# Substitutions in a minibinder against a methyltransferase domain protein

The target is the methylated-DNA-[protein]-cysteine S-methyltransferase DNA binding domain-containing protein from Micromonosporaceae.

Target sequence: MTTTRRAVVTASRTRLFCVVTAATPASPPILWPAVTPDEYVEAVLELVERIPPGQAMSYGAVADALAERSGRASARLVGAIMSRHGSGVPWHRVVNASGGMPPALAAEARARWLAEGTPLRQDRVDMRAAGWWPGEGM

Starting binder sequence: QISLEEILKMENFSDDELKEMMKRLKEEGKISERVYQQFLQALWVAKEEGDDGKETFVIILSIILN

Predicted complex (target, then binder):
């Protein structure tokens, strides 16, 4: 039976790919997960806003937290989103898995970590002590 | 703004070649210093998080440049 191959959501600016209906998509786009690009950006920023002061998530943990709703996600995509759109959220609370920050941001991030009492190890966030996961809380 | 087609042509460049090209675009006034720094930050995350695949690179450029 081949009745499910052609379900396509057509929208001028927002296209939901492959997941709007139960239909199997012909080919998923390389660029975006199951939600629109704008919806994924907003989801990342909203999650980052929820990270408490003194705590942190890695880029990969942010991607993992959103993966069930979004389909495909990557730490690198989160990084690009934070770079382009992250200035209005607590961007210093998103770090790499070793607790590091891009060099250009490191000094400002350290000032914010110190102000929030973030556990540090040398010049990095101590992720074992500061790591946060958005648990069952909404 | 740089078109998506132009971005796709860039996917075969090395990181060093891309940095030089993006720096040249900045010097020519086609992108701002802020956009150039955003590109450098996104590239850092991509390198630190492993795989430097062509698909990830296109995503980075699409987000930073558009």
């Amino acid at each position: 039976m081949t009745t499910t191959r052609r379900a396509v959501v057509t929208a001028s600016r927002t296209r939901l790919f492959c997941v709007v209906t139960a239909a199997t998509p012909a080919s998923p786009p390389i660029l975006w997960p199951a939600v629109t690009p704008d919806e994924y950006v907003e989801a990342v920023l909203e999650l980052v806003e929820r990270i408490p002061p003194g705590q942190a998530m890695s880029y990969g943990a942010v991607a993992d937290a959103l993966a069930e709703r979004s389909g495909r996600a990557s730490a690198r995509l989160v990084g690009a989103i934070m770079s382009r759109h992250g200035s209005g959220v607590p961007w210093h609370r998103v770090v790499n898995a070793s607790g590091g920050m891009p060099p250009a941001l490191a000094a400002e991030a350290r000032a914010r970590w110190l102000a929030e009492g973030t556990p540090l190890r040398q010049d990095r966030v101590d992720m074992r002590a500061a790591g946060w996961w958005p648990g069952e809380g909404m | 703004q740089i078109s998506l087609e132009e971005i796709l042509k860039m996917e075969n460049f090395s990181d060093d070649e891309l940095k030089e090209m993006m720096k040249r675009l900045k010097e020519e006034g086609k992108i701002s210093e802020r956009v150039y720094q955003q590109f450098l930050q996104a590239l850092w995350v991509a390198k630190e998080e492993g795989d430097d695949g062509k698909e990830t690179f296109v995503i980075i450029l699409s987000i930073i440049l558009n």

All structures and outcomes here are computed predictions, and none has been checked by experiment.

## Design 1: Gln41Arg

Q: In the starting binder, the first baseline, Gln41 on helix 3 rests against target Pro102 and Leu105. What does arginine do here?

A: It is predicted to impair binding. No reliable binding arrangement emerges, perhaps because a charge suits this nonpolar patch poorly.

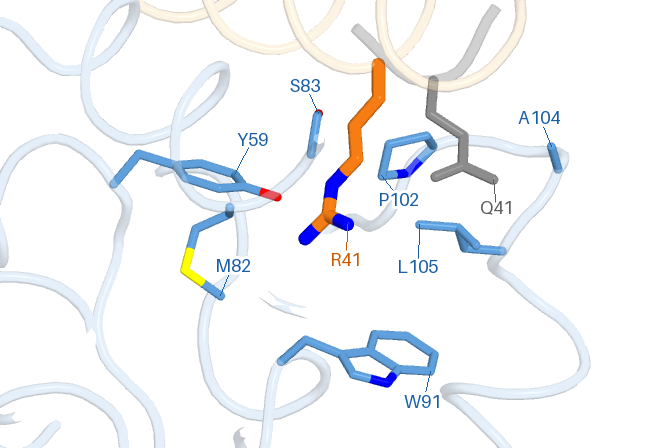
Gln41Arg, with the old side chain gray, the new one orange, and target residues including Pro102 and Leu105 blue. Here and below, any dashes link polar atoms that lie close in one sampled model; the description keeps to bonds found in a majority of the models.

## Design 2: Arg34Gly, Ala42Val, Glu49Ile

Q: On binder helix 3, Arg34 has no steady partner, Ala42 touches target Ala80, and Glu49 touches target Ala75. How do these substitutions fare?

A: Computed binding goes down, and the binder's placement is uncertain. Glycine may loosen the helix, or the branched side chains may fit badly.

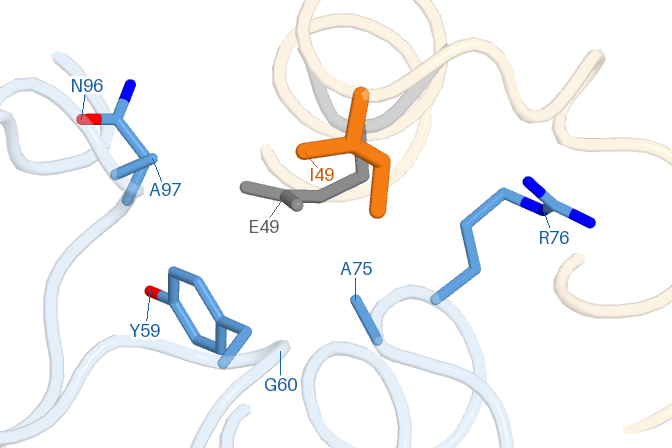
Glu49Ile, overlaid on the baseline pose, near target Ala75 and Arg76.

## Design 3: Val45Ala, Glu49Asp

Q: Binder Val45 contacts target Tyr59 and Gly79, and Glu49 meets target Ala75. What if both are shortened?

A: The design is predicted to bind worse. Its contacts are unresolved, but shorter side chains may fail to reach the target.

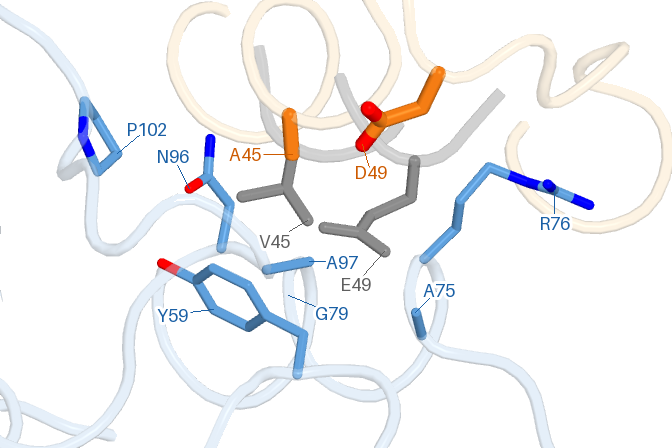
Val45Ala and Glu49Asp, overlaid on the baseline pose, near target Tyr59, Ala75 and Gly79.

## Design 4: Ala42Val, Glu49Ile, Ile59Thr

Q: Binder Ala42, Glu49 and Ile59 (helix 4) touch target Ala80, Ala75 and Leu31, respectively. What follows from replacing them?

A: The set is predicted to be harmful and yields no dependable complex. Ala42Val and Glu49Ile, shared with design 2, are suspects, though neither is isolated.

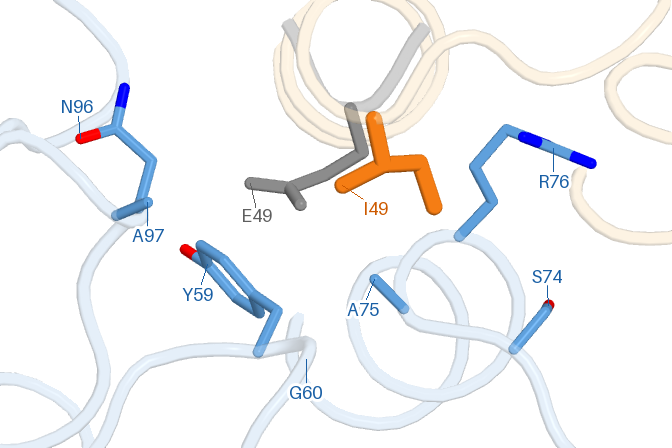
Glu49Ile, overlaid on the baseline pose, beside target Tyr59 and Ala75.

## Design 5: Ala46Ile, Ile59Val, Ile63Ala

Q: Binder Ala46 meets target Arg76, Ile59 meets target Leu31, and Ile63 lies against target Trp32, Ala80 and Arg84. What does redistributing their bulk do?

A: Computed binding drops, with no clear docking position. Crowding at position 46 or lost packing along helix 4 could be responsible.

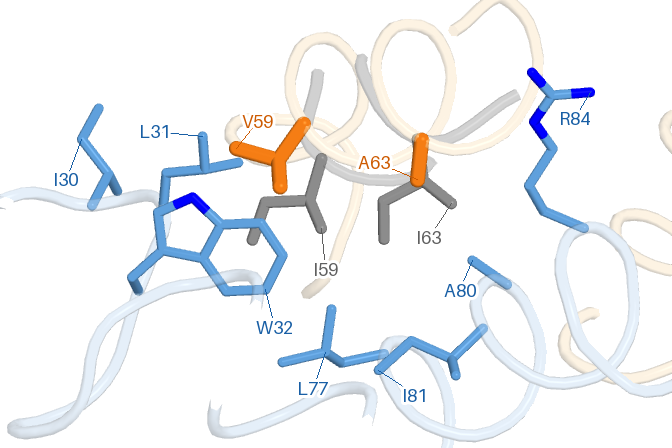
Ile63Ala and Ile59Val, overlaid on the baseline pose, near target Leu31, Trp32 and Ala80.

## Design 6: Trp44Met, Asp51Gln

Q: Binder Trp44 on helix 3 covers target Asn96 and Gly100 through Pro103, while loop residue Asp51 forms a salt bridge with target Arg76. How do the replacements compare?

A: They are predicted to impair binding, and the fit is unresolved. Losing the broad ring, the charge pair or both may be why.

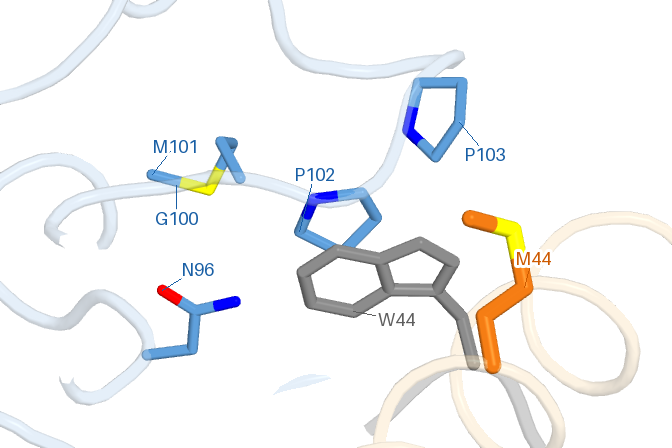
Trp44Met, overlaid on the baseline pose, near target Asn96 and Pro102.

## Design 7: Gln37Phe, Gln38Arg, Ile64Leu

Q: Binder Gln37 grazes target Ala104, and Ile64 grazes target Ala80, Ser83 and Arg84. Binder Gln38 touches target Arg84, and its backbone hydrogen-bonds to target Ser83. What happens when all three change?

A: Computed binding goes down. With no trustworthy placement, the contacts cannot explain it.

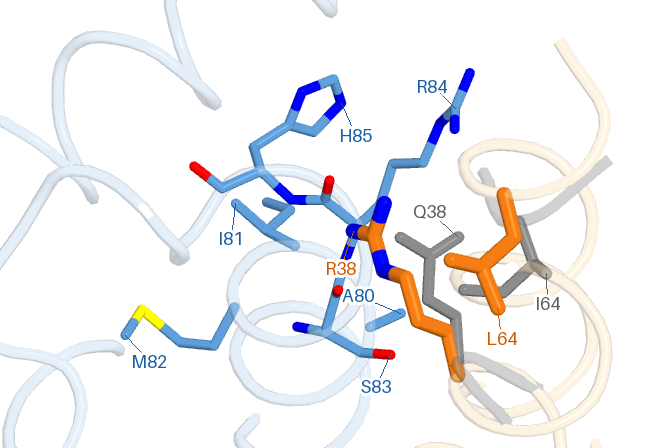
Gln38Arg and Ile64Leu, overlaid on the baseline pose, near target Ala80, Ser83 and Arg84.

## Design 8: Gln41Met, Ile59Leu, Ile64Leu

Q: The baseline is still the starting binder, with Gln41 on target Pro102 and Leu105, Ile59 on target Leu31, and Ile64 in only glancing contact. What do these substitutions bring?

A: This design is predicted to bind far better and becomes the baseline. The binder shifts: Met41 keeps the old partners and adds target Ser83, Leu59 adds target Leu77, and Leu64 settles on target Ala80. Better nonpolar packing probably contributes, though no single substitution can be credited.

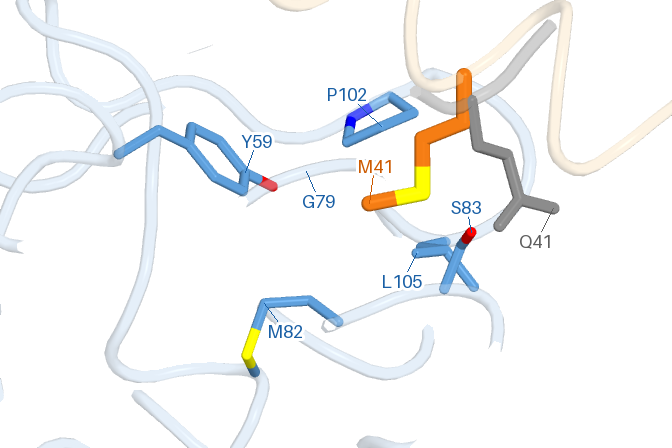
Gln41Met, with the old binder overlaid on the new pose, near target Ser83, Pro102 and Leu105.

## Design 9: Glu55Asp, Leu64Met

Q: Binder loop residue Glu55 has no steady target contact, and Leu64 touches target Ala80. What is the effect of swapping both?

A: Computed binding falls sharply, and no reliable complex forms. An altered loop or a poorer fit at position 64 might be the cause.

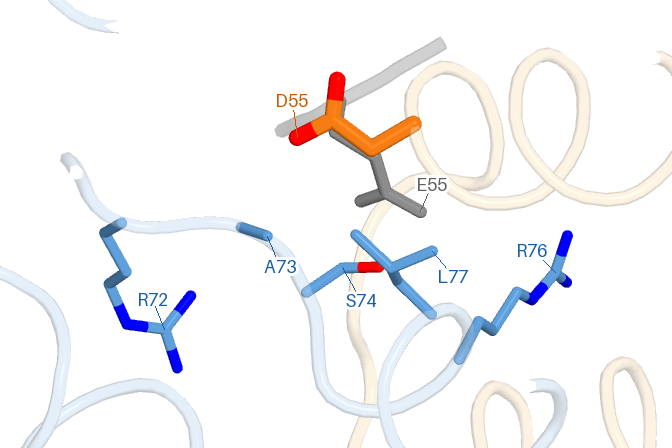
Glu55Asp, with target Arg72, Ser74 and Arg76.

## Design 10: Thr56Asp

Q: Binder Thr56 on helix 4 originally hydrogen-bonds to target Arg76 but has no steady partner in this baseline. What does aspartate do?

A: It is predicted to improve binding and joins the baseline. Asp56 hydrogen-bonds to the side chain and backbone of target Ser74 and touches target Leu77. Its carboxylate, a good hydrogen-bond acceptor, likely suits this spot just before a target helix. As the binder shifts, its Glu48 also gains a hydrogen bond to target Ser98.

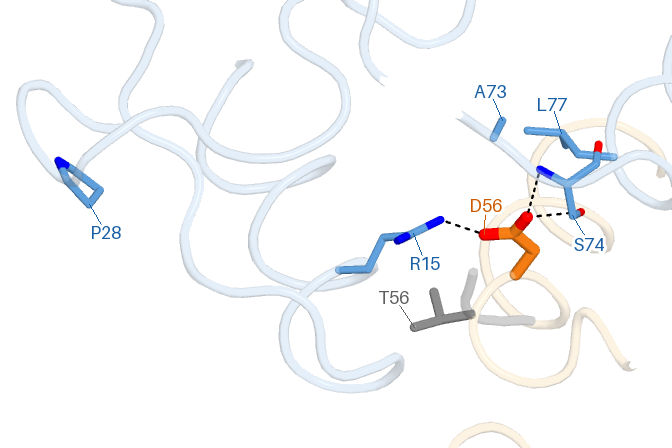
Thr56Asp, with target Ser74 and Leu77.

## Design 11: Gln38Asp

Q: Binder Gln38 on helix 3 touches target Ser83 and Arg84 and hydrogen-bonds to the serine's backbone. Does a negative charge matter?

A: It is predicted to be harmless but no real gain, so the baseline stays. Asp38 forms a salt bridge with target Arg84, possibly offset by losses elsewhere, such as binder Ala42 leaving target Ala80.

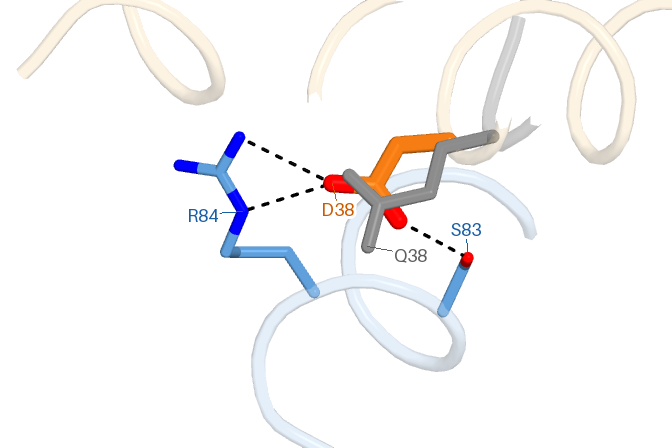
Gln38Asp, with target Ser83 and Arg84.

## Design 12: Met21Ile, Gln38Arg, Ser62Lys

Q: Binder Gln38 meets target Ser83 and Arg84, while the binder's Met21 (helix 2) and Ser62 (helix 4) lack steady target contacts. How does this combination fare?

A: It is predicted to bind far worse. Arg38 keeps the old contacts but brings positive charge near target Arg84, and binder Trp44 loses target Gly100. Ile21 and Lys62 gain no partners yet may act indirectly, so repulsion is not an established cause.

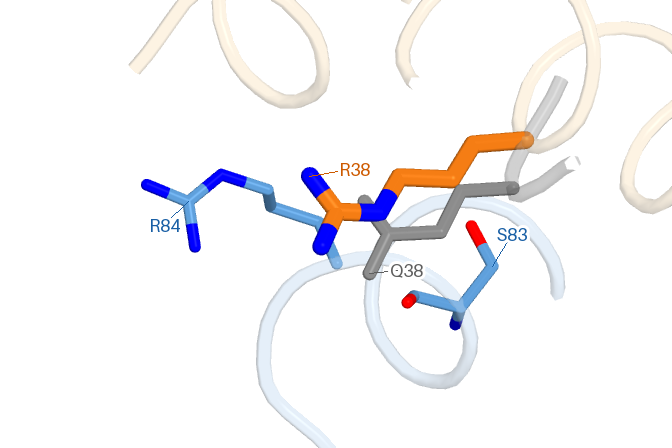
Gln38Arg, with target Ser83 and Arg84.

## Design 13: Glu48Gln, Ser62Lys

Q: Binder Glu48 on helix 3 hydrogen-bonds to target Asn96 and Ser98 and pairs with target Arg124; binder Ser62 has no steady partner. What do these substitutions do?

A: Computed binding goes down steeply. Gln48 still touches target Asn96 but loses the hydrogen bonds and salt bridge. That may matter, but so may Ser62Lys, shared with design 12.

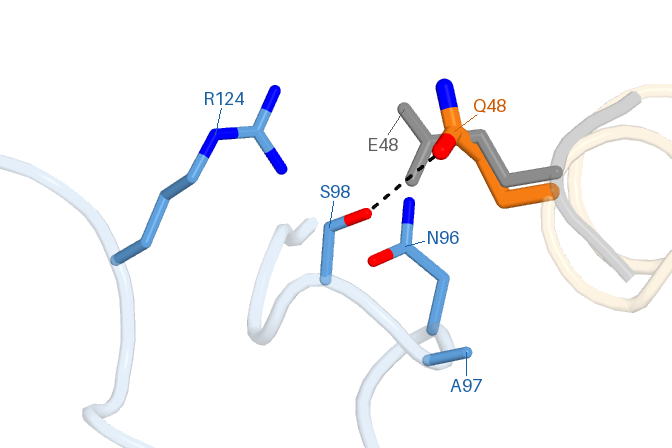
Glu48Gln, with target Asn96, Ser98 and Arg124.

## Design 14: Leu43Phe, Glu49Leu, Leu64Phe

Q: Binder Leu43 skims target Arg76, and Leu64 touches target Ala80. Binder Glu49 contacts target Ala75 and hydrogen-bonds to the backbone of target Ala97. What comes of these nonpolar replacements?

A: They are predicted to be very harmful. Phe43 has no steady contact, Phe64 adds target Arg84, and Leu49 adds target Arg76 but loses the hydrogen bond. The extra packing apparently cannot offset the losses, which include binder Trp44 leaving target Asn96.

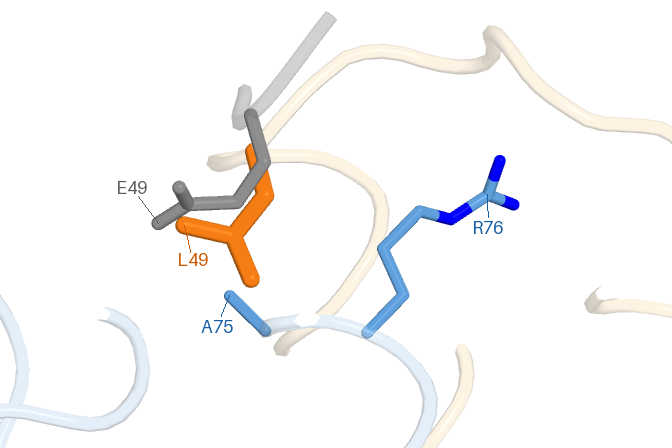
Glu49Leu, with the old binder overlaid on the new pose, near target Ala75 and Arg76.

## Design 15: Gln38Arg, Phe57Asn

Q: Binder Gln38 sits against target Ser83 and Arg84, and Phe57 on binder helix 4 leans on target Arg76. What results from changing both?

A: Computed binding goes up, making this the baseline. Asn57 hydrogen-bonds to target Arg76, Arg38 retains the old contacts despite the nearby like charge, and binder Met41 and Glu49 reach target Tyr59. The new bond and shifted fit may explain the gain, though neither substitution is tested alone.

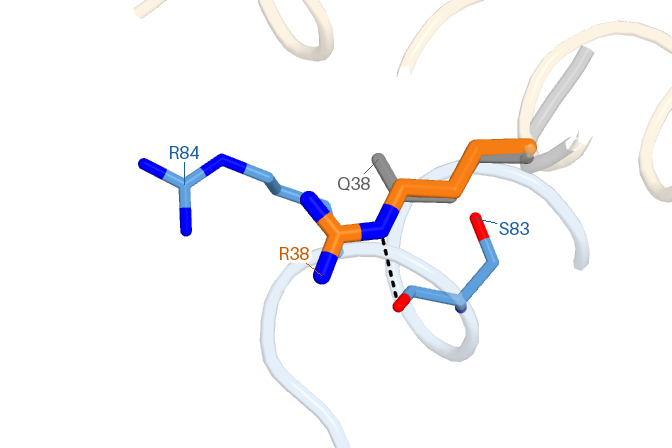
Gln38Arg, beside target Ser83 and Arg84.

## Design 16: Ile7Leu, Ala42Phe, Glu48Gln

Q: Binder Ile7 on helix 1 has no steady target contact, Ala42 touches target Ala80, and Glu48 now only rests on target Asn96. How does the design respond?

A: Computed binding is about unchanged, and the baseline stays. Leu7 remains without a partner, Phe42 adds target Arg76, and Gln48 keeps target Asn96. Glutamine may be tolerated because this baseline has no salt bridge there to lose.

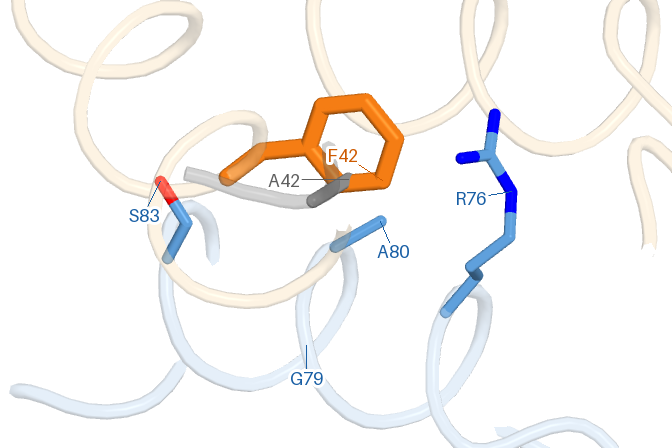
Ala42Phe, with target Arg76 and Ala80.

## The final design

Design 15 is the best overall and is predicted to bind far better than the start. It carries Gln38Arg, Gln41Met, Thr56Asp, Phe57Asn, Ile59Leu and Ile64Leu.

Final sequence: QISLEEILKMENFSDDELKEMMKRLKEEGKISERVYQRFLMALWVAKEEGDDGKEDNVLILSILLN

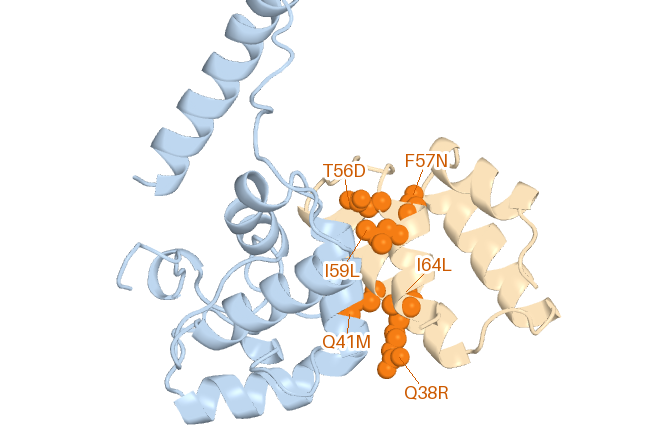
The final complex, with the target pale blue, the binder pale orange and side chains that differ from the start as orange spheres.

## What this target wants

The predictions favor a nonpolar face on binder helices 3 and 4. Met41, Trp44 and Val45 together cover target Tyr59 and Pro102, while binder Leu59, Ile60 and Leu64 cover target Leu77 and Ala80.

Beside that face, they favor hydrogen-bond acceptors: binder Asp56 for target Ser74 and Arg72, binder Asp51 and Asn57 for target Arg76, and binder Glu49 for the backbone of target Gly60 and Ala97. Only Asp56 has its predicted benefit isolated. Binder position 38 can accept either charge.

The predictions argue against arginine at binder position 41. Less certainly, since these come in combinations, they disfavor lysine at 62, replacing Glu49, and shrinking Trp44, Val45 or Ile63.